The target was the neuronal cell adhesion molecule-like protein of Lethenteron reissneri, or possibly a portion of it.

Target sequence: MECEAHGNPTPKFRWSKDGRRFDPNGDPNVKRRGDGSGTFTVDMAAVVAASAESDSEAAEAYVGVYRCSAENQDGTTLTPNITVRLARAPLWPREQLEPVMATEGLPAVLRCRPPQGFPPPIVFWMDGSIERVQLNGRVSQGLDGDLFFANVLLSDGDDYVCYAHFPHAGTIQKQPLTLTVQPRGRGAEWTCR

Starting minibinder sequence: MDFENMSEEELQKLIKKVVKTKKELTKTEDFPHENLLILQNKDGKPVRKLKYDGDGKLLKYKI

Predicted complex (target, then binder):
């Protein structure tokens, strides 16, 4: 959080958080620069690490919109708003997922559709045995994370799980998606009852 | 897959597979908050919040 101003006399610096007075000196995770500026730093890596390790929400206390003023007898100067946010992985929305129905020898697609994030998440798939899906000429993964079967085998029938890793936030997984493979060459579906 | 009823041994196996896959894909070291895996069951409910170390050892989890 940088706040520097020059004036004669030297300005006094005040911080606000979400429109309320904020005193950086009252927090052990906050260090002021000793140069007479309003600048302070928060060790957000340590705070976030402690929150993740203890499962505490202590890092949420630092989220907000910060603003600094520099004031002397001649006037007041304000910084732009400084927005502090936590990097955390979004959750997949709750939705009802139907099994994907495929026919032996025909193509199939399993859609991942991770929540939006920045940077974009890294996507990978695991099967029902918690093994990474092996990619080859028959089974491929698109740039958007969708899993493509060029021609399904009966043995492809399984539960599949899409994982999205958001850099600086964490990994989430999509609810399991069932691929059901029907044998080829069935004629019985046209039979009346 | 029933993530809600997985044993600690199964969760540990899962985390090691996830960590191995992430390292193969990213080539970057994880920050401590990146060592978090959230599992959602078939109805989309988050049922596990897993914390682990840089070697993929499960440290704690929350239902």
């Amino acid at each position: 959080m940088e706040c520097e101003a020059h004036g004669n006399p030297t300005p006094k610096f005040r911080w606000s958080k979400d429109g309320r007075r904020f005193d950086p000196n009252g927090d052990p995770n906050v260090k002021r620069r000793g140069d007479g500026s309003g600048t302070f730093t928060v060790d957000m890596a340590a705070v976030v690490a402690a929150s993740a390790e203890s499962d505490s929400e202590a890092a949420e206390a630092y989220v907000g919109v910060y603003r600094c003023s520099a004031e002397n007898q001649d006037g007041t100067t304000l910084t732009p708003n400084i927005t502090v946010r936590l990097a955390r992985a979004p959750l997949w929305p709750r939705e009802q997922l139907e099994p994907v129905m495929a026919t032996e020898g025909l193509p199939a697609v399993l859609r991942c559709r991770p929540p939006q994030g920045f940077p974009p998440p890294i996507v990978f798939w695991m099967d029902g045995s918690i093994e990474r899906v092996q990619l080859n000429g028959r089974v491929s993964q698109g740039l958007d994370g969708d899993l493509f079967f060029a021609n399904v085998l009966l043995s492809d029938g399984d539960d599949y799980v899409c994982y999205a890793h958001f850099p600086h936030a964490g990994t989430i997984q999509k609810q399991p998606l069932t691929l059901t493979v029907q044998p080829r060459g069935r004629g019985a579906e046209w039979t009346c009852r | 897959m029933d993530f809600e009823n997985m044993s600690e041994e199964e969760l540990q196996k899962l985390i090691k597979k996830v960590v191995k896959t992430k390292k193969e894909l990213t080539k970057t070291e994880d920050f401590p908050h990146e060592n978090l895996l959230i599992l959602q069951n078939k109805d989309g409910k988050p049922v596990r919040k897993l914390k682990y170390d840089g070697d993929g050892k499960l440290l704690k989890y929350k239902i």

Every structure and every effect on binding described here was computed, not measured.

The first variant combined F to K at position 31 with L to A at position 39, and in the prediction it appeared to compromise binding severely. The binder's F31, in a loop, had rested against target H168, while L39, in the first strand, had lain against target Q173. The variant could not be placed on the target with confidence, so its contacts were unknown. Both edits gave up a large nonpolar side chain, a plausible cause, but their effects could not be separated. The starting sequence remained the working design.

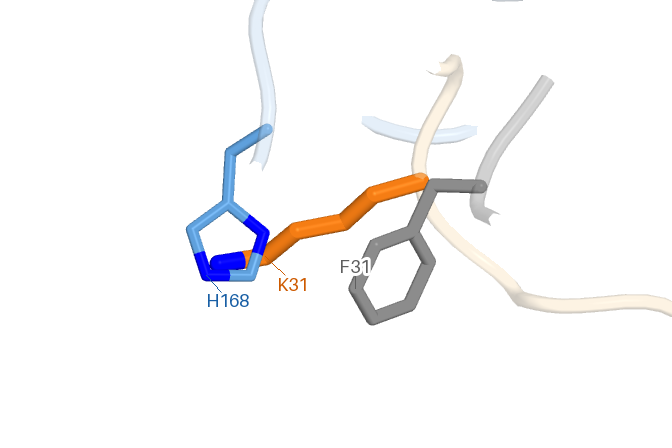
F to K at position 31 near target H168, with the variant laid onto the earlier design's pose; in the close-ups, the old side chain is gray, the new one orange and target residues blue. In every panel, a dashed line is a polar contact in that particular model; only those that persist from model to model count as bonds in the text.

T to I at position 21 had no predicted effect on binding. Isoleucine keeps threonine's branched shape but replaces its hydroxyl with a nonpolar group. From the binder's first helix, both residues touched target F124 and R132. Nearby, binder K17 lost contact with target M126. The edit was not kept.

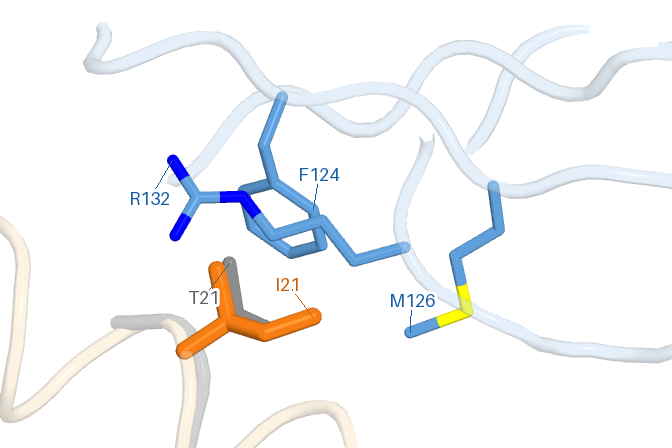
T to I at position 21, with target F124, M126 and R132.

K to I at position 22, together with K to R at position 42, was likely an improvement, according to the prediction. In the helix, K22 had touched target H165, and I22 reached target F124 as well, placing a nonpolar side chain against aromatic rings. In the loop after the first strand, K42 had only grazed the target. R42 formed a salt bridge with target D159, hydrogen-bonded to target T178, leaned on target P176 and bonded through its backbone to target Q175. Arginine's broad charged tip is well suited to engaging several polar partners at once.

Either edit, or both, could have supplied the gain, which came even though binder T26 lost contact with target I122 and binder H33 with target H168. This variant became the working design.

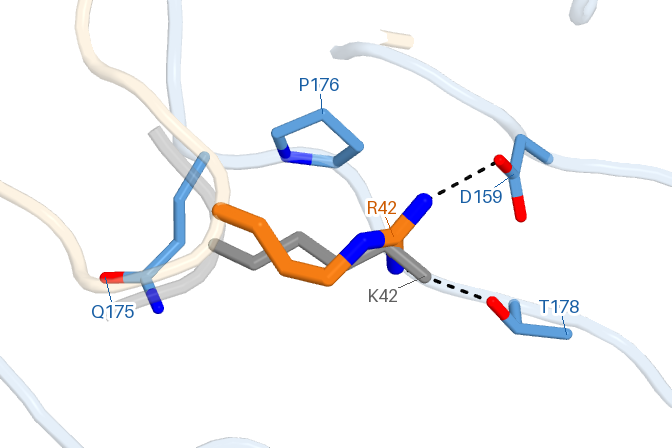
K to R at position 42, with target D159, Q175, P176 and T178.

M to Y at position 1 appeared to weaken the modelled binding. At the tip of the binder, M1 had sat against target G128 and V161. Tyrosine kept those neighbors, spread onto target D127, I130, D159 and P176, and hydrogen-bonded to the backbone of D127. However, binder R42 lost its hydrogen bond to target T178. The rigid ring may have crowded the arginine's site, a reminder that a residue can gain contacts while the design as a whole suffers. Methionine stayed.

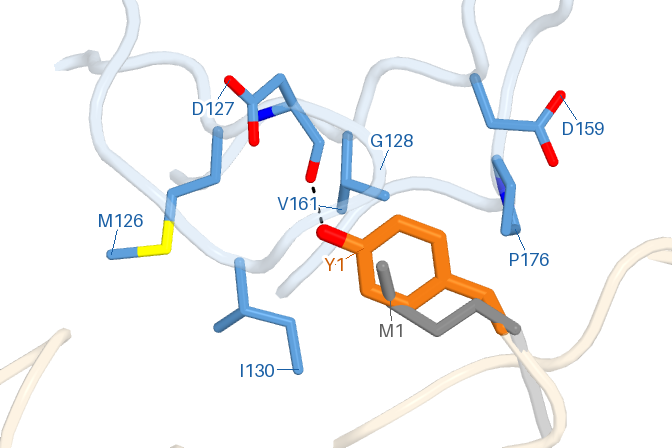
M to Y at position 1, with target M126, D127, G128, I130, D159, V161 and P176.

The pairing of V to Y at position 18 with I to V at position 38 was predicted to be unfavorable. In the helix, V18 had packed against target Y163, whereas Y18 lay against target F124, H165 and T171 and hydrogen-bonded to H165 and T171. In the first strand, I38 had touched target L91 and I172 and made backbone-to-backbone hydrogen bonds with target T171 and Q173, the kind that join neighboring strands in a sheet. V38 hardly reached the target.

Weaker strand pairing was a reasonable explanation, but it could have come from the smaller valine or from the bulky tyrosine pushing the surfaces apart. Neither edit was carried forward.

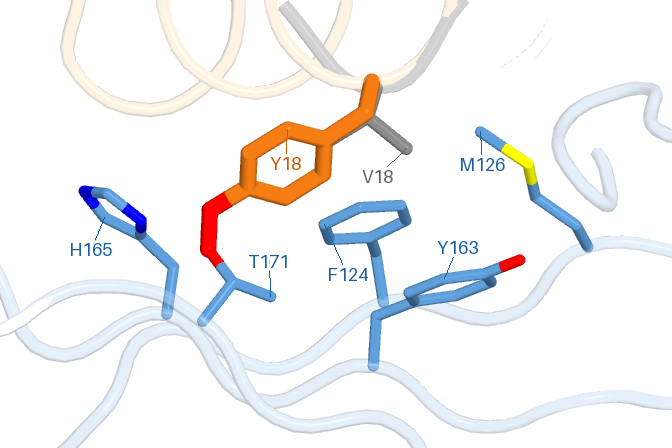
V to Y at position 18, with target F124, M126, Y163, H165 and T171.

F to T at position 3, made with K to Y at position 17, was likely a wash for predicted binding. Binder F3 had covered target Q173 and P176, and the small threonine only brushed Q173. In the helix, K17 had touched target I130 and formed a salt bridge with target E131. Y17 replaced that charge pair with a hydrogen bond and packed against target M126 and E131. Elsewhere, binder Q40 gained a backbone pairing with target Q173. Gains and losses may have cancelled, so neither position was shown to be unimportant. The working design was unchanged.

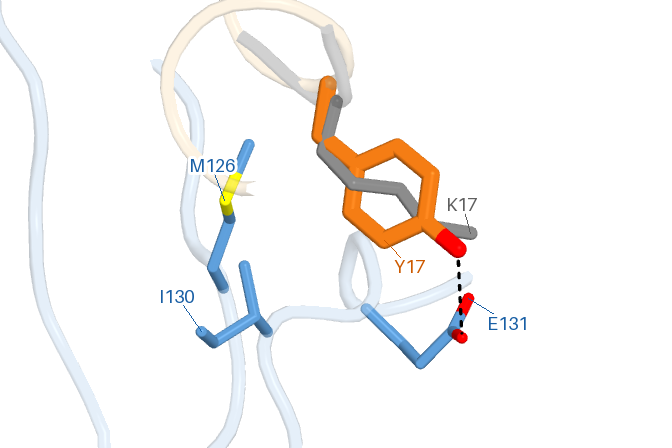
K to Y at position 17, with target M126, I130 and E131.

In the computed complex, L to V at position 37 appeared to compromise binding. From the binder's first strand, L37 had reached both target Y163 and T171, but the shorter valine reached only T171. Valine generally suits strands, so the cost more probably lay in the lost nonpolar packing against the tyrosine ring. Leucine was retained.

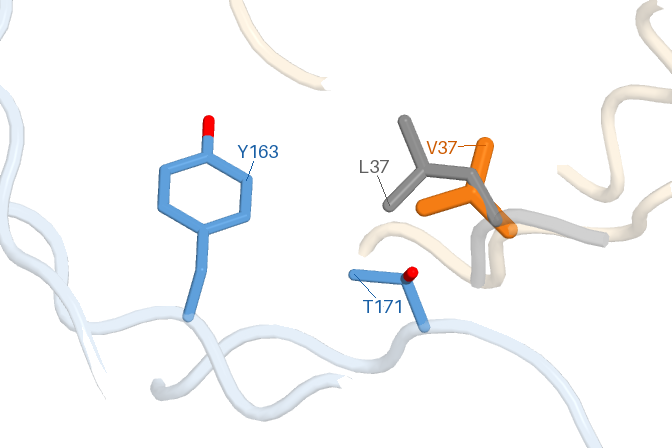
L to V at position 37, with target Y163 and T171.

D to N at position 43 made no difference to the predicted binding. The binder's loop residue D43 had formed a salt bridge with target R94. Asparagine, similar in size but uncharged, made only glancing contact with target R94, E95 and Q175. The bridge evidently contributed little, as is common for charge pairs open to water. The edit was set aside.

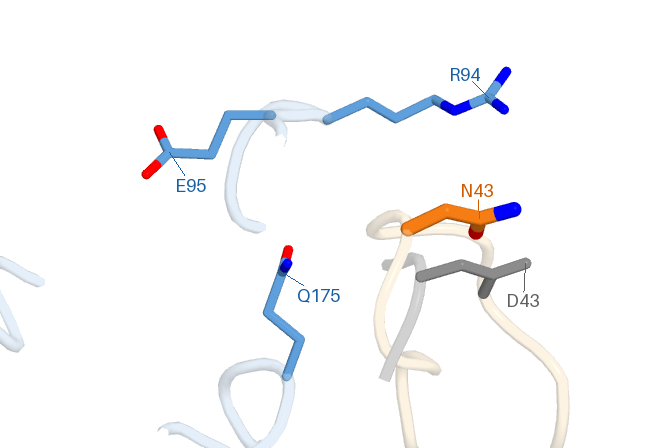
D to N at position 43, with target R94, E95 and Q175.

L to Q at position 36 was also likely a wash, going by the prediction. Both residues made the same backbone hydrogen bond from the binder's first strand to target T171. Since that bond did not involve the side chain, a polar residue could apparently serve as well as a nonpolar one. The working design kept L36.

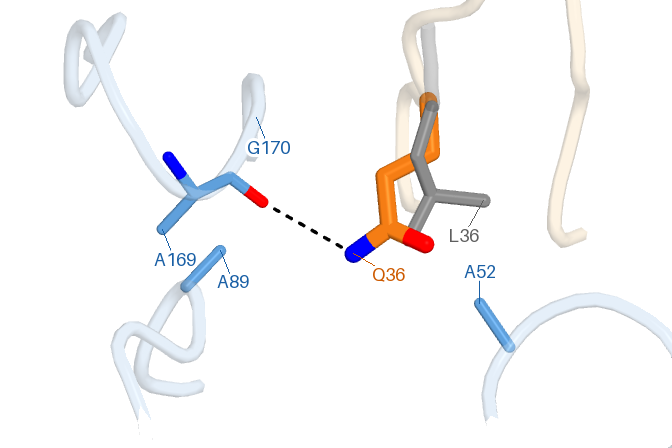
L to Q at position 36, with target A52, A89, A169 and G170.

Q to H at position 40 appeared neutral in the prediction. In the binder's first strand, Q40 had hydrogen-bonded to the backbone of target W92 and, through its own backbone, to target Q173. Histidine kept the link to Q173, added a bond to that residue's backbone and touched target Q175, but it let go of W92. This looked like an even trade of polar contacts, and it was not adopted.

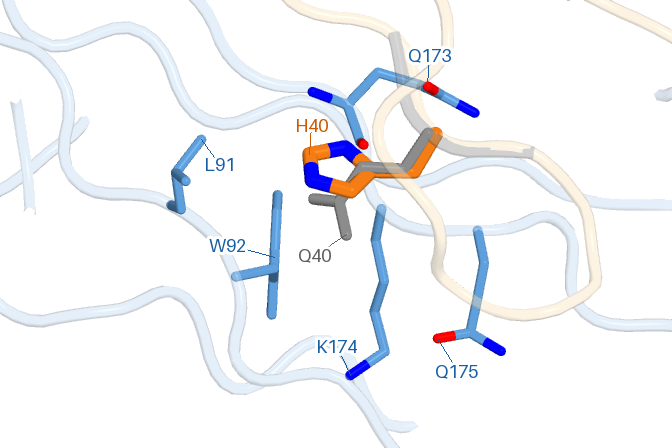
Q to H at position 40, with target L91, W92, Q173, K174 and Q175.

Combining I to E at position 22 with K to Q at position 51 was unfavorable for computed binding. Binder E22 still touched target F124 and H165, and it added hydrogen bonds to target H165 and T171. Position 51, in the binder's second strand, had no lasting contact with the target as either residue. That pointed toward the glutamate, whose new bonds may not have repaid the cost of drawing a charge out of water, although an indirect effect of Q51 could not be excluded. Both edits were dropped.

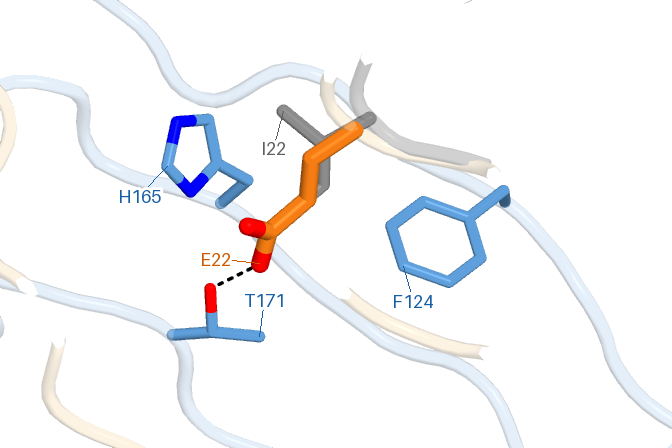
I to E at position 22, with target F124, H165 and T171.

L to P at position 36 was predicted to be a wash. Proline lacks a backbone NH and often disrupts strands, yet binder P36 preserved the backbone bond to target T171, presumably through its carbonyl oxygen. Its ring also settled against target A169 and G170. Binder L37 lost contact with target Y163, a loss perhaps offset as binder T26 regained target I122 and binder Y52 bonded to target T171. The working design stood.

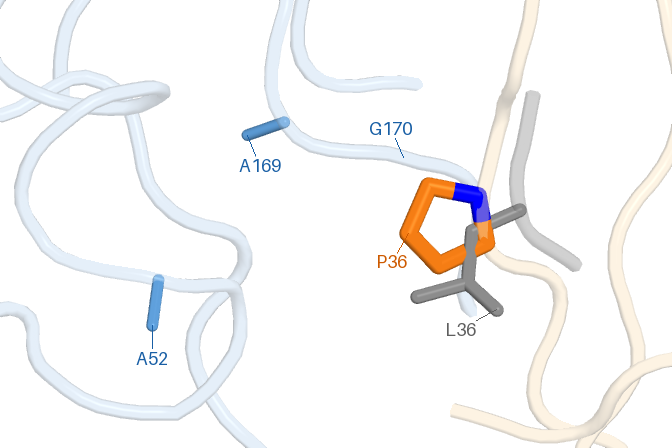
L to P at position 36, with target A52, A169 and G170.

T to I at position 21, now made in a design carrying I22 and R42, appeared to boost the predicted binding. As before, isoleucine and threonine both touched target F124 and R132. The differences lay elsewhere: binder M1 gained contact with target P176, and binder Q40 paired backbones with target Q173. Adjacent isoleucines at 21 and 22 may have formed a better nonpolar surface over F124, though the local contacts did not explain why this edit had earlier been neutral. An edit's value can depend on the sequence around it. This variant became the working design.

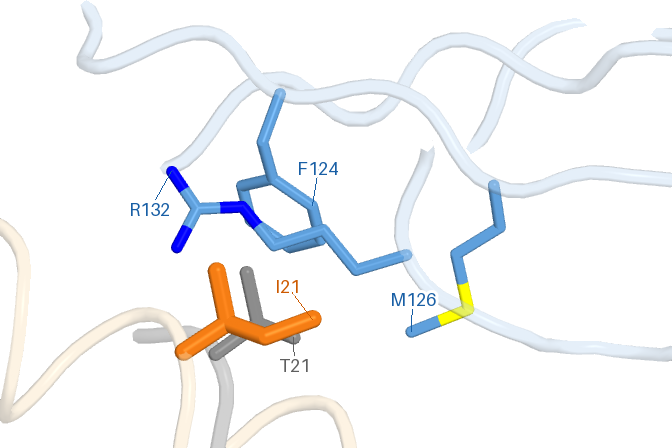
T to I at position 21, with target F124, M126 and R132.

Q to Y at position 40 was computed to be favorable. Like glutamine, the binder's tyrosine hydrogen-bonded to the backbone of target W92 and kept a link to target Q173, but it also packed against W92. Histidine had not engaged W92, which suggested that this site rewarded a ring long enough to offer both packing and a polar tip there. The gain came although position 40 lost its backbone-to-backbone bond with Q173 and binder I38 lost contact with target L91. Y40 joined the working design.

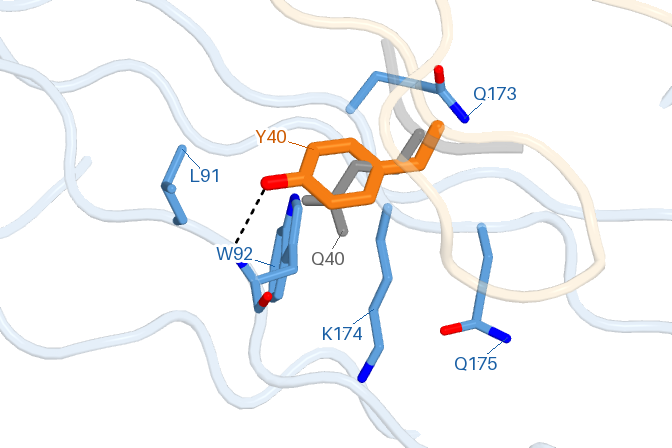
Q to Y at position 40, with target L91, W92, Q173, K174 and Q175.

N to L at position 35 was likely a setback, as modelled. At the start of the binder's first strand, N35 had made no persistent contact with the target. Leucine touched target G170, and binder Y52 gained a hydrogen bond to target T171, but binder I22 lost its packing against target F124. A glycine offers little surface to bury, so the new contacts may have been poor compensation for a disturbed helix. The edit was not kept.

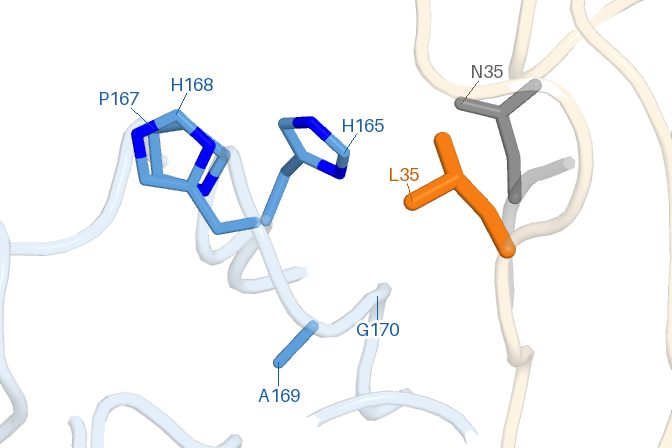
N to L at position 35, with target H165, P167, H168, A169 and G170.

The best design overall therefore carried T to I at position 21, K to I at position 22, Q to Y at position 40 and K to R at position 42. It was predicted to bind far better than the starting design, with a confidently modelled interface.

Final sequence: MDFENMSEEELQKLIKKVVKIIKELTKTEDFPHENLLILYNRDGKPVRKLKYDGDGKLLKYKI

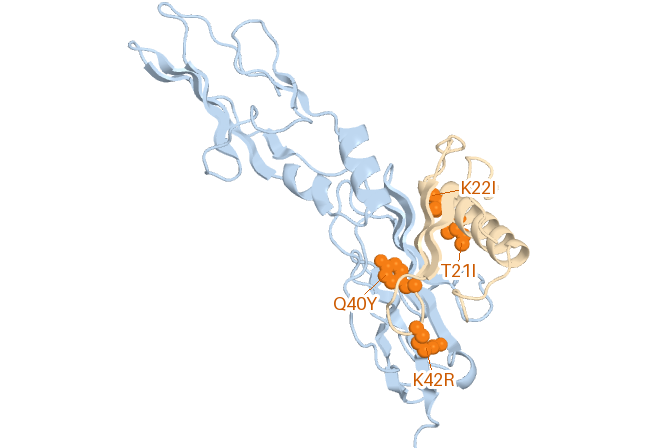
The whole final complex, with the target pale blue, the binder pale orange and the side chains that differ from the start as orange spheres.

Taken together, the predictions favored a binder that paired a strand with the target's sheet and laid a helix across its face. In the strand, binder positions 36 and 38 supplied backbone bonds to target T171 and Q173. Position 36 tolerated very different side chains, whereas 37 did better with a leucine long enough to reach target Y163. The best design also kept I38 and L39, and tyrosine was the preferred residue at 40, against target W92.

In the helix, the favored arrangement put nonpolar V18, I21, I22 and L25 over target I122, F124, Y163 and H165. Charged residues paired around that patch: binder K17 with target E131, E24 with target R132, and loop residue R42 with target D159. Binder M1 and F3 covered target V161 and P176.

The predictions argued against shortening position 37 and against tyrosine at 1 or leucine at 35. Less certainly, because these edits came in pairs, they discouraged smaller side chains at 38 and 39, lysine at 31, tyrosine at 18 and a negative charge at 22.